# Reshaping a minibinder against a Spirosoma VRR-NUC protein

The binder covers a surface of a VRR-NUC domain-containing protein from Spirosoma that includes an exposed strand edge, a largely hydrophobic patch, and the end of a neighbouring helix. It is a 63-residue minibinder that meets this surface with two helices, a short strand and adjoining loops.

Target sequence: MNIALSNLCQLADSAKIAKYPTVKRNYIPKSKYDDSTANGLTACVMDWLRLNGHFCARINTGGIYDEKLRKYRPSGATLGVPDVLACIRGIFCGFEIKIGTDKMSLEQKDVARQIESSLGYFVEVRSFEQFYEWYEQVTKPPFA

Starting binder: QEEEEAEEKRELGRELARLLARLQRERRERGDDDPYDFDLNEADNPLVREIVRVMKRLFRRPP

Predicted starting complex, target first:
Amino acid sequence: MNIALSNLCQLADSAKIAKYPTVKRNYIPKSKYDDSTANGLTACVMDWLRLNGHFCARINTGGIYDEKLRKYRPSGATLGVPDVLACIRGIFCGFEIKIGTDKMSLEQKDVARQIESSLGYFVEVRSFEQFYEWYEQVTKPPFA
Amino acid sequence: QEEEEAEEKRELGRELARLLARLQRERRERGDDDPYDFDLNEADNPLVREIVRVMKRLFRRPP
């Protein structure tokens, strides 16, 4: 397990211990993360951001039923909205989760450009280690 | 013109962040199991409708 996932597990385990102060530690299940699937990687990113106290939101873009058309249609997917939106130290961030050979759509590329030009950061996340290294770089403390 | 459009995008981005934070707070107050997971399919919620409206304006392609 790489250092990024190990740090995430440690952070999550520490939060569990604090949440259940009267429960013996060996009865508290160890945290487990899997960044090899889209859902697992999304959970890694979301939990890291949440546990570090950042605003974040996972955007579900599943189909919606359109009563006028009497059929399901994509919801936010046609807009190219990032899978995760966050605010890190006052900076708007969009994160797109891509696994394997998945590619960004034209809509997603346009959204990425708009975020980078006007709002803040956009990151195409393909592993938690990659996200972690980016996060550490942009949040590197100038303080000792 | 480009600076005006960029400022409009920044204003929309700030509004989006406020709307998402408000929805998250409402879900947390209701005891929602996952207040961080926003389903854009929740069309009966006026706050979700407003969020979708802002996203469409924010991320639409320029004319």

All structures and effects on binding described here are computed, not measured. Each step mutates the best design so far, called the reference, and is judged against it.

## Step 1: A17I

The binder bearing A17I is predicted to hold the target far better than the starting design. In the binder's first helix, Ala17 only grazes target Phe55, whereas isoleucine rests against both Phe55 and Phe92. The larger hydrophobic side chain probably fills space beside these rings that a methyl group leaves empty. Binder Phe59 also gains a backbone hydrogen bond to target Gln114. This design becomes the reference.

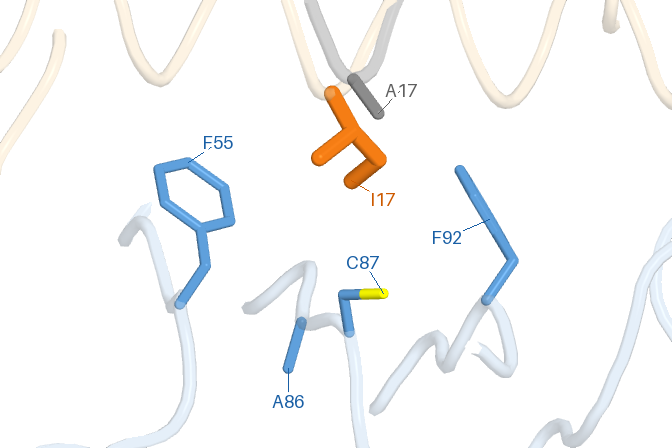
A17I beside target Phe55, Cys87 and Phe92, with the old side chain gray, the new one orange and target residues blue. In every panel, a dashed line is a polar contact in that particular model; a bond that most other predictions lack is treated as absent in the text.

## Step 2: A6L/G13Q/R61L

Predicted affinity after A6L/G13Q/R61L stands above that of the reference. In the first helix, two small residues with marginal contacts give way to longer ones: Leu6 lies against target Ser118 and Leu119, while Gln13 meets Phe92 and hydrogen-bonds to Ser118. Near the binder's C-terminus, Arg61 had a salt bridge to target Asp110 but sat near the like-charged Arg113; leucine instead contacts target Thr78. This step cannot apportion the credit, and all three mutations are carried forward.

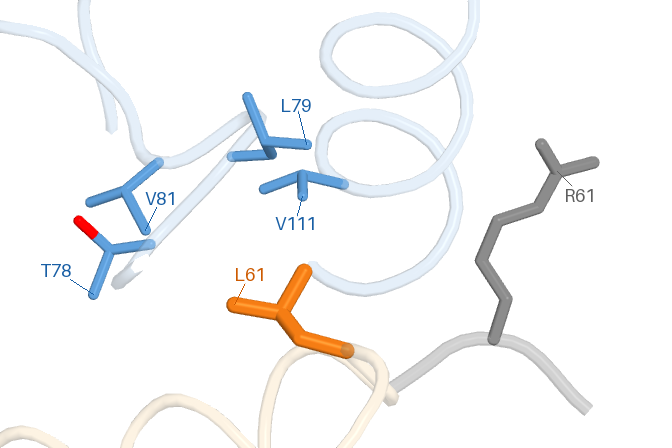
R61L near target Thr78, Leu79 and Val81, with the old binder laid onto the new pose.

## Step 3: Q13M

Q13M is predicted to be affinity-neutral. Methionine keeps the contact with target Phe92 and exchanges the hydrogen bond to Ser118 for packing against Ile115 and Ser118. Binder Lys9 meanwhile loses its contacts with target Ser117 and Ser118. The glutamine's hydrogen bond appears replaceable, but with no gain, Gln13 stays.

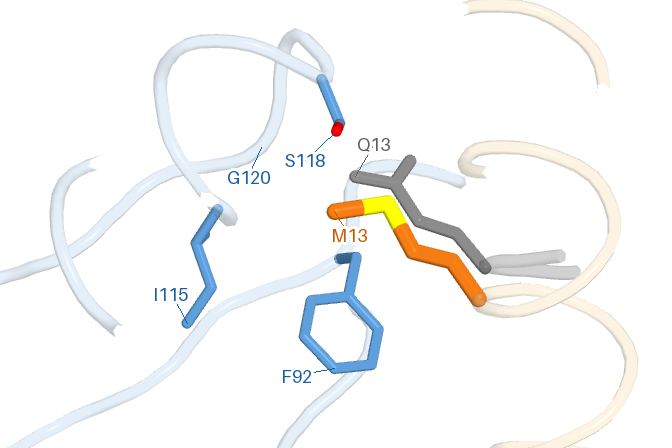
Q13M with target Phe92, Ile115 and Ser118.

## Step 4: Y36F

With Y36F, modelled target engagement is comparable to the reference. This binder loop residue still lies against target Met46 and Arg50, keeps its backbone hydrogen bond to Arg58, and now also reaches Cys56. The tyrosine hydroxyl seems to contribute little. The mutation is not kept.

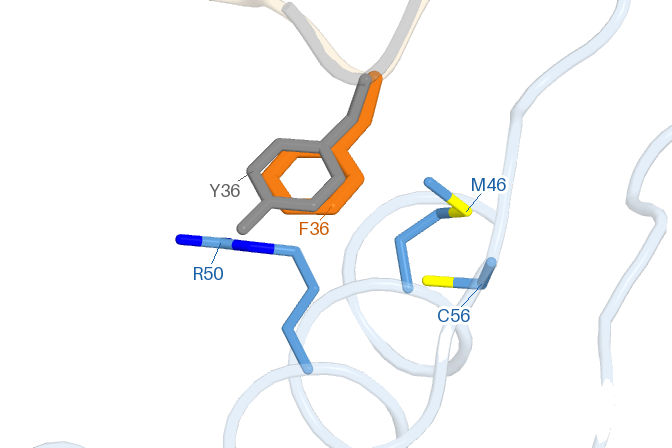
Y36F with target Met46, Arg50 and Cys56.

## Step 5: L6F

The binder bearing L6F is expected to bind about as well as the reference. Phenylalanine meets the same target residues as leucine, Ser118 and Leu119. The larger ring finds no new partner, so its bulk apparently adds nothing. Leu6 remains.

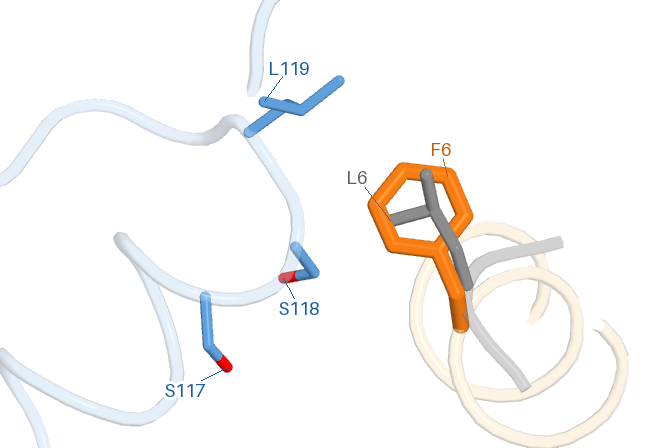
L6F beside target Ser117, Ser118 and Leu119.

## Step 6: Y36F/D39N/F59Y

Computed affinity after Y36F/D39N/F59Y falls far below that of the reference. Binder position 36 keeps its contacts, and position 39, in the strand, only brushes target Asn60 either way. In the second helix, Phe59 sits among target Val81, Pro82, Phe92, Val111 and Ile115; tyrosine loses Pro82 and Phe92. Binder Met55 also loses target Ile59, and binder Arg60 loses its packing against Gln114. A hydroxyl may be hard to accommodate in this nonpolar hollow, although F59Y is not tested alone. The set is discarded.

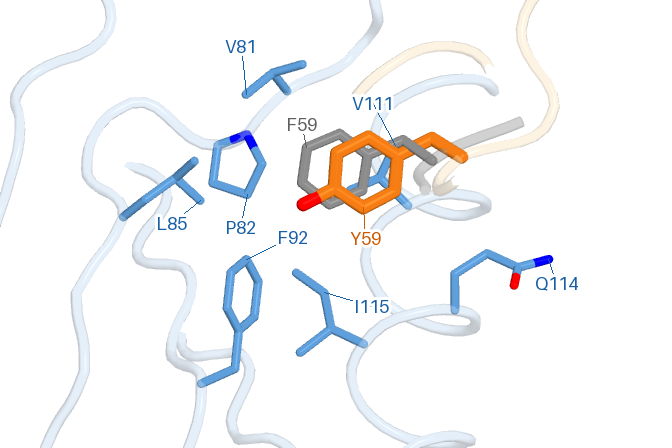
F59Y among target Val81, Pro82, Phe92, Val111 and Ile115.

## Step 7: F38I

The prediction for F38I is affinity-enhancing. This residue of the binder's strand pairs with the target's strand edge through backbone hydrogen bonds to Arg58 and Asn60. Isoleucine preserves these but gives up the ring's contact with target Ala57, while binder Gln24 regains contact with target Phe55. The contacts do not clearly explain the gain; the preference of beta-branched residues for strands may contribute. This design becomes the reference.

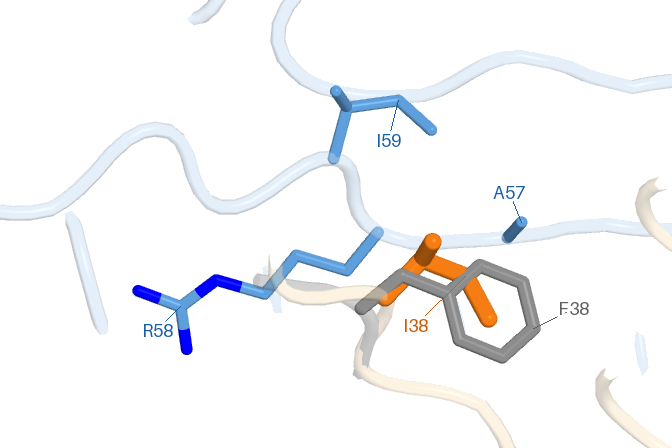
F38I alongside target Ala57, Arg58 and Ile59.

## Step 8: Q24V

Q24V improves predicted target engagement relative to the reference. Gln24, in the binder's first helix, touched target Phe55 and hydrogen-bonded to the backbone of Cys56. Valine keeps only the Phe55 contact. Elsewhere, binder Leu20 gains target Leu85 and binder Asp37 gains Arg58, while Tyr36 loses target Met46. A compact nonpolar group may let the helix settle better, outweighing the lost hydrogen bond. Val24 joins the reference.

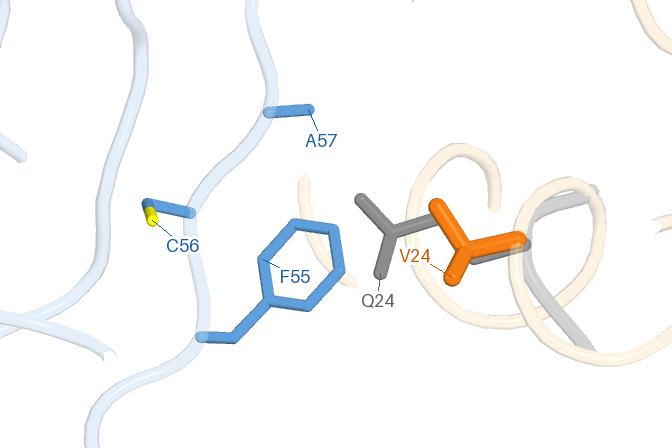
Q24V with target Phe55, Cys56 and Ala57.

## Step 9: D37S/V52I/K56Q

The binder bearing D37S/V52I/K56Q is predicted to hold the target about as well as the reference. In the strand, Ser37 trades the aspartate's contact with target Arg58 for a hydrogen bond to Asn60. In the second helix, position 52 loses a faint contact with target Thr78, and position 56 still only skims Ala77. These two sites look peripheral, though small opposing effects could be hidden. None of the mutations is kept.

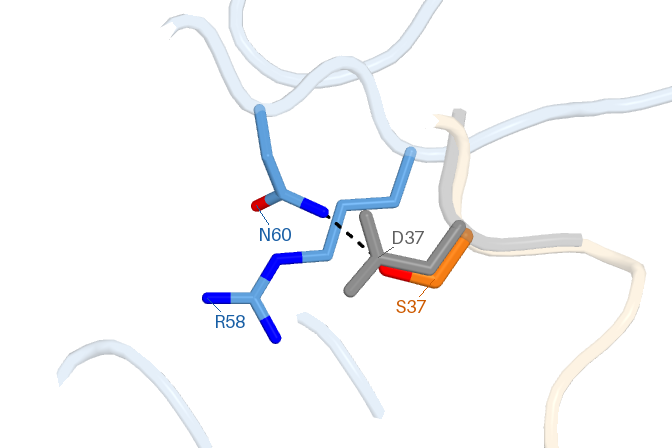
D37S with target Arg58 and Asn60.

## Step 10: K9V

Expected affinity after K9V is about level with the reference. Lys9, in the binder's first helix, hydrogen-bonds to target Gln114 and Ser117; valine retains only its packing against Ser118. Binder Arg10 picks up a hydrogen bond to the Ser118 backbone, which may compensate, or the lysine's bonds may be worth little because water competes for them. Lys9 stays.

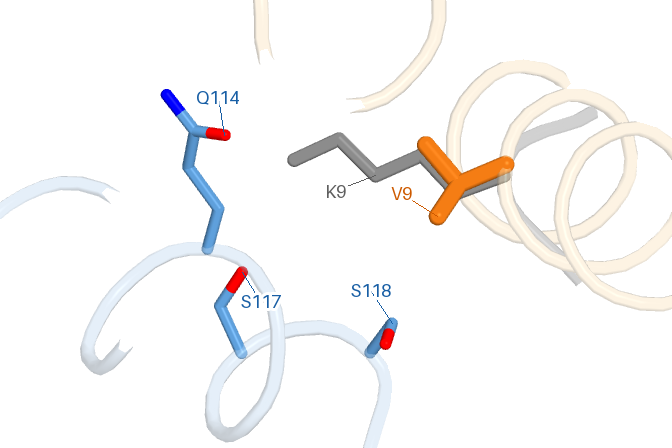
K9V near target Gln114, Ser117 and Ser118.

## Step 11: F59M

F59M is predicted to be affinity-reducing. Methionine occupies much the same hollow as binder Phe59, meeting target Val81, Pro82, Phe92 and Val111, but exchanges Ile115 for Leu85. Within this hollow, a flexible chain may fit less snugly than a flat, rigid ring, so a similar set of neighbours need not mean an equal fit. Phe59 is retained.

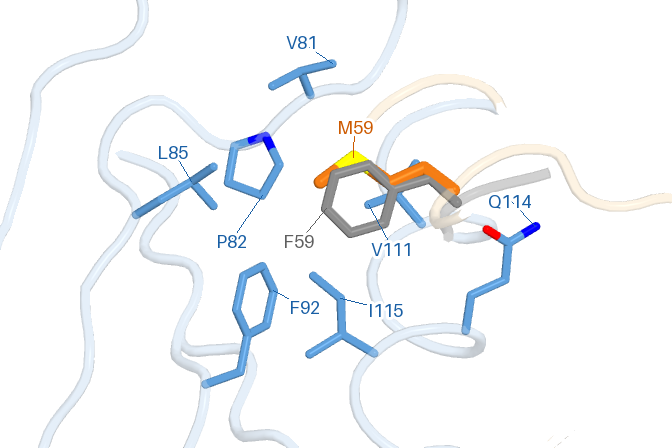
F59M among target Val81, Pro82, Leu85, Phe92, Val111 and Ile115.

## Step 12: N41K

N41K leaves computed target engagement comparable to the reference. In the loop after the binder's strand, Asn41 hydrogen-bonds to the backbone of target Thr61. Lysine loses that bond and only grazes Thr61, Gly62 and Gly63, suggesting that this contact carries little weight. The reference is unchanged.

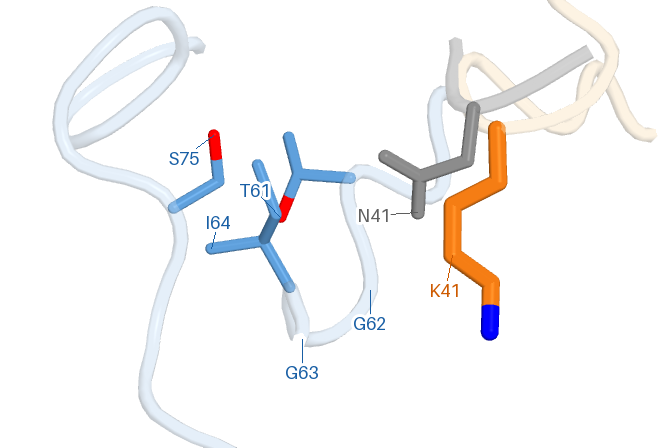
N41K beside target Thr61, Gly62 and Gly63.

## Step 13: D37N

The binder bearing D37N is modelled as binding about as well as the reference. Asparagine lies against target Arg58 just as aspartate does. An acid beside an arginine can look essential, but the charge seems dispensable here, consistent with the serine in step 9. Asp37 stays.

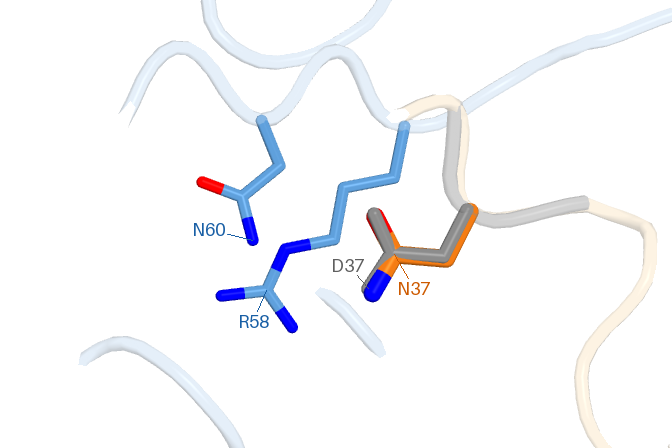
D37N with target Arg58 and Asn60.

## Step 14: A21L

Predicted affinity after A21L stands roughly level with the reference. Ala21, in the binder's first helix, already touches target Phe55, and leucine reaches nothing further. Unlike at position 17, enlargement brings no new partner, which may explain the lack of benefit. Ala21 remains.

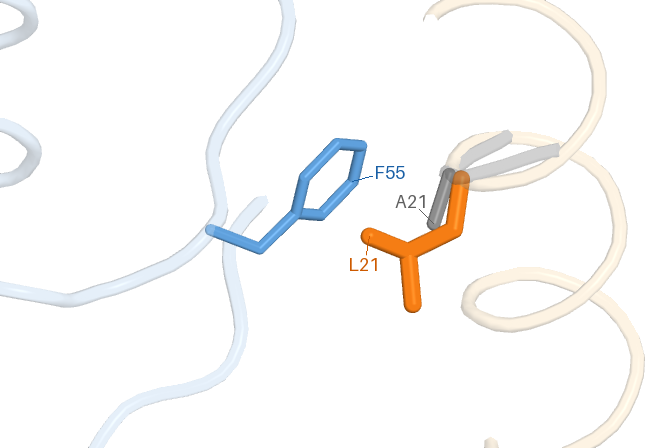
A21L against target Phe55.

## Step 15: Q13G

The prediction for Q13G is affinity-neutral. Restoring the binder's original glycine removes the hydrogen bonds to target Ser118 and leaves only glancing contact with Phe92 and Leu119. Other contacts rearrange, with binder Arg10 bonding to the Ser118 backbone and binder Leu58 reaching Leu119. Since methionine is also tolerated, position 13 seems undemanding, which hints that the gain in step 2 owes more to the other mutations. Gln13 stays.

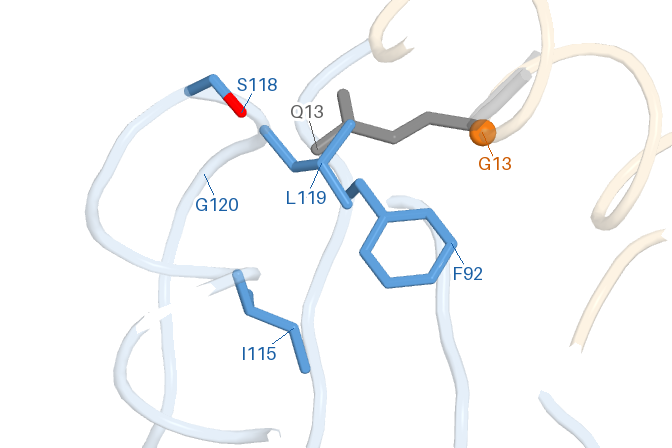
Q13G with target Phe92, Ser118 and Leu119.

## Step 16: I38K

I38K greatly reduces modelled target engagement relative to the reference. The binder shifts on the target, and position 38 loses its backbone hydrogen bonds to target Arg58 and Asn60, with the lysine touching the target's Asn39 instead. Binder Leu6, Lys9 and Tyr36 lose their respective contacts with target Leu119, Gln114 and Arg50. Phenylalanine and isoleucine both support the strand pairing, so a charged side chain probably cannot be accommodated in that arrangement. The mutation is discarded.

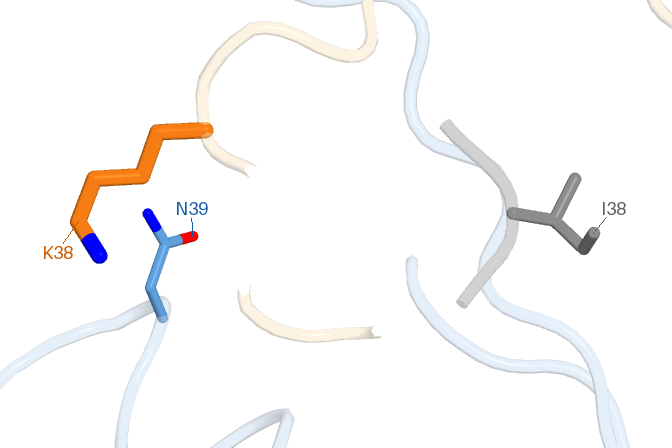
I38K with target Asn39, the old binder laid onto the new pose.

## Step 17: D39N

The binder bearing D39N is expected to hold the target about as well as the reference. The new asparagine makes only fleeting contact with target Asn60, Thr61 and Gly62, much as aspartate did with Asn60. Y36F and D39N have now each been neutral alone, making F59Y the likeliest cause of the drop in step 6, though the reference has since changed and a combined effect remains possible. Asp39 stays.

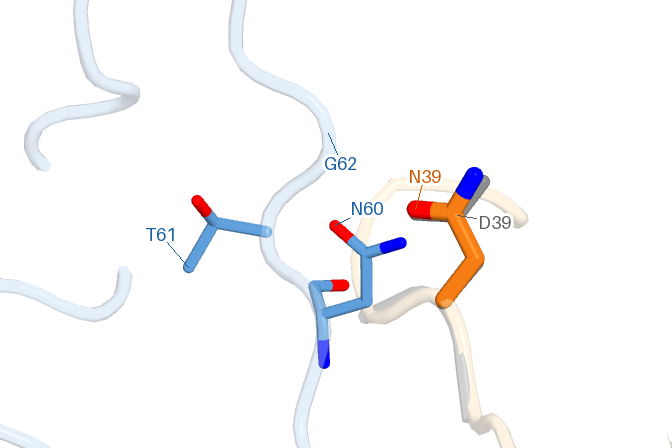
D39N near target Asn60, Thr61 and Gly62.

## Step 18: F59R

Computed affinity after F59R is about level with the reference. Arginine gives up the hydrophobic contacts of binder Phe59 and instead lies against target Leu79, hydrogen-bonding to its backbone. Binder Leu16 also gains target Leu85. The contacts do not fully explain why this is tolerated when methionine is not; arginine may find an alternative anchor, while methionine remains in the hollow with a poorer fit. Phe59 is retained.

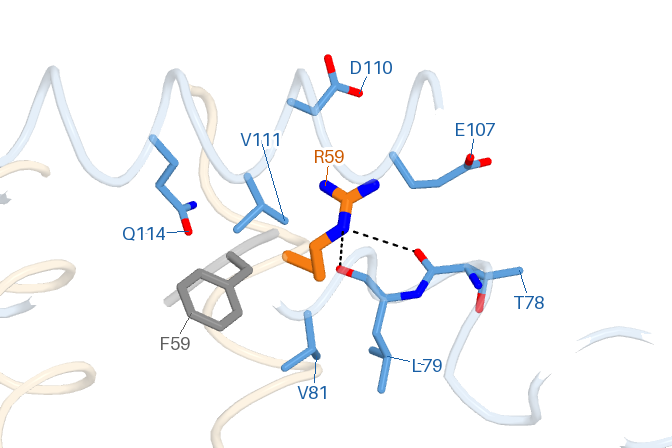
F59R near target Thr78, Leu79, Val81 and Val111.

## The resulting design

The best design is the reference established in step 8, carrying A6L/G13Q/A17I/Q24V/F38I/R61L. It is predicted to bind far better than the starting design, with a confidently modelled interface.

Final binder: QEEEELEEKRELQRELIRLLARLVRERRERGDDDPYDIDLNEADNPLVREIVRVMKRLFRLPP

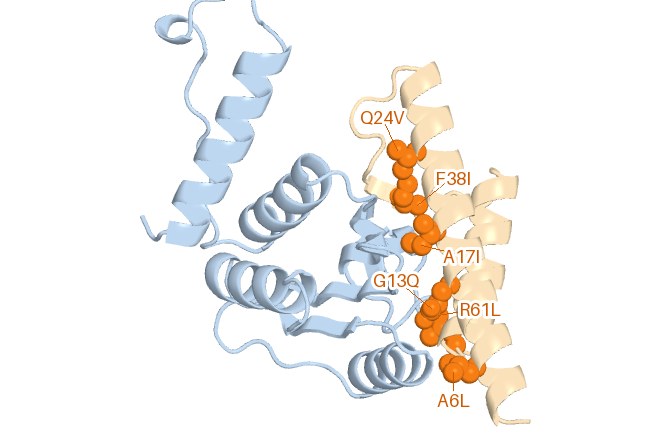
The final complex, with the target pale blue, the binder pale orange and side chains that differ from the start as orange spheres.

## What this target wants

The predictions favor nonpolar coverage of target Phe55 and Phe92 by the binder's first helix. Isoleucine at position 17 gives the clearest single gain, flanked by Leu16 and Leu20, with a compact valine at 24. Alanine suffices at 21. Leucines at 6 and 61 belong to a favorable set, but their individual contributions are unresolved.

They also favor backbone pairing of binder positions 36, 38 and 40 with target Arg58 and Asn60. Position 38 does best with isoleucine among the residues tried, and lysine should be avoided there. At binder position 59, phenylalanine suits the hollow around target Val81, Pro82, Phe92, Val111 and Ile115. Methionine is disfavored and tyrosine is suspect, while arginine is tolerated through different contacts.

Binder positions 9, 13, 37, 39 and 41 accept the substitutions tried, and extra bulk at 6 or 21 brings no predicted benefit. Overall, the predictions favor a close hydrophobic fit and an undisturbed strand pairing over additional side-chain hydrogen bonds.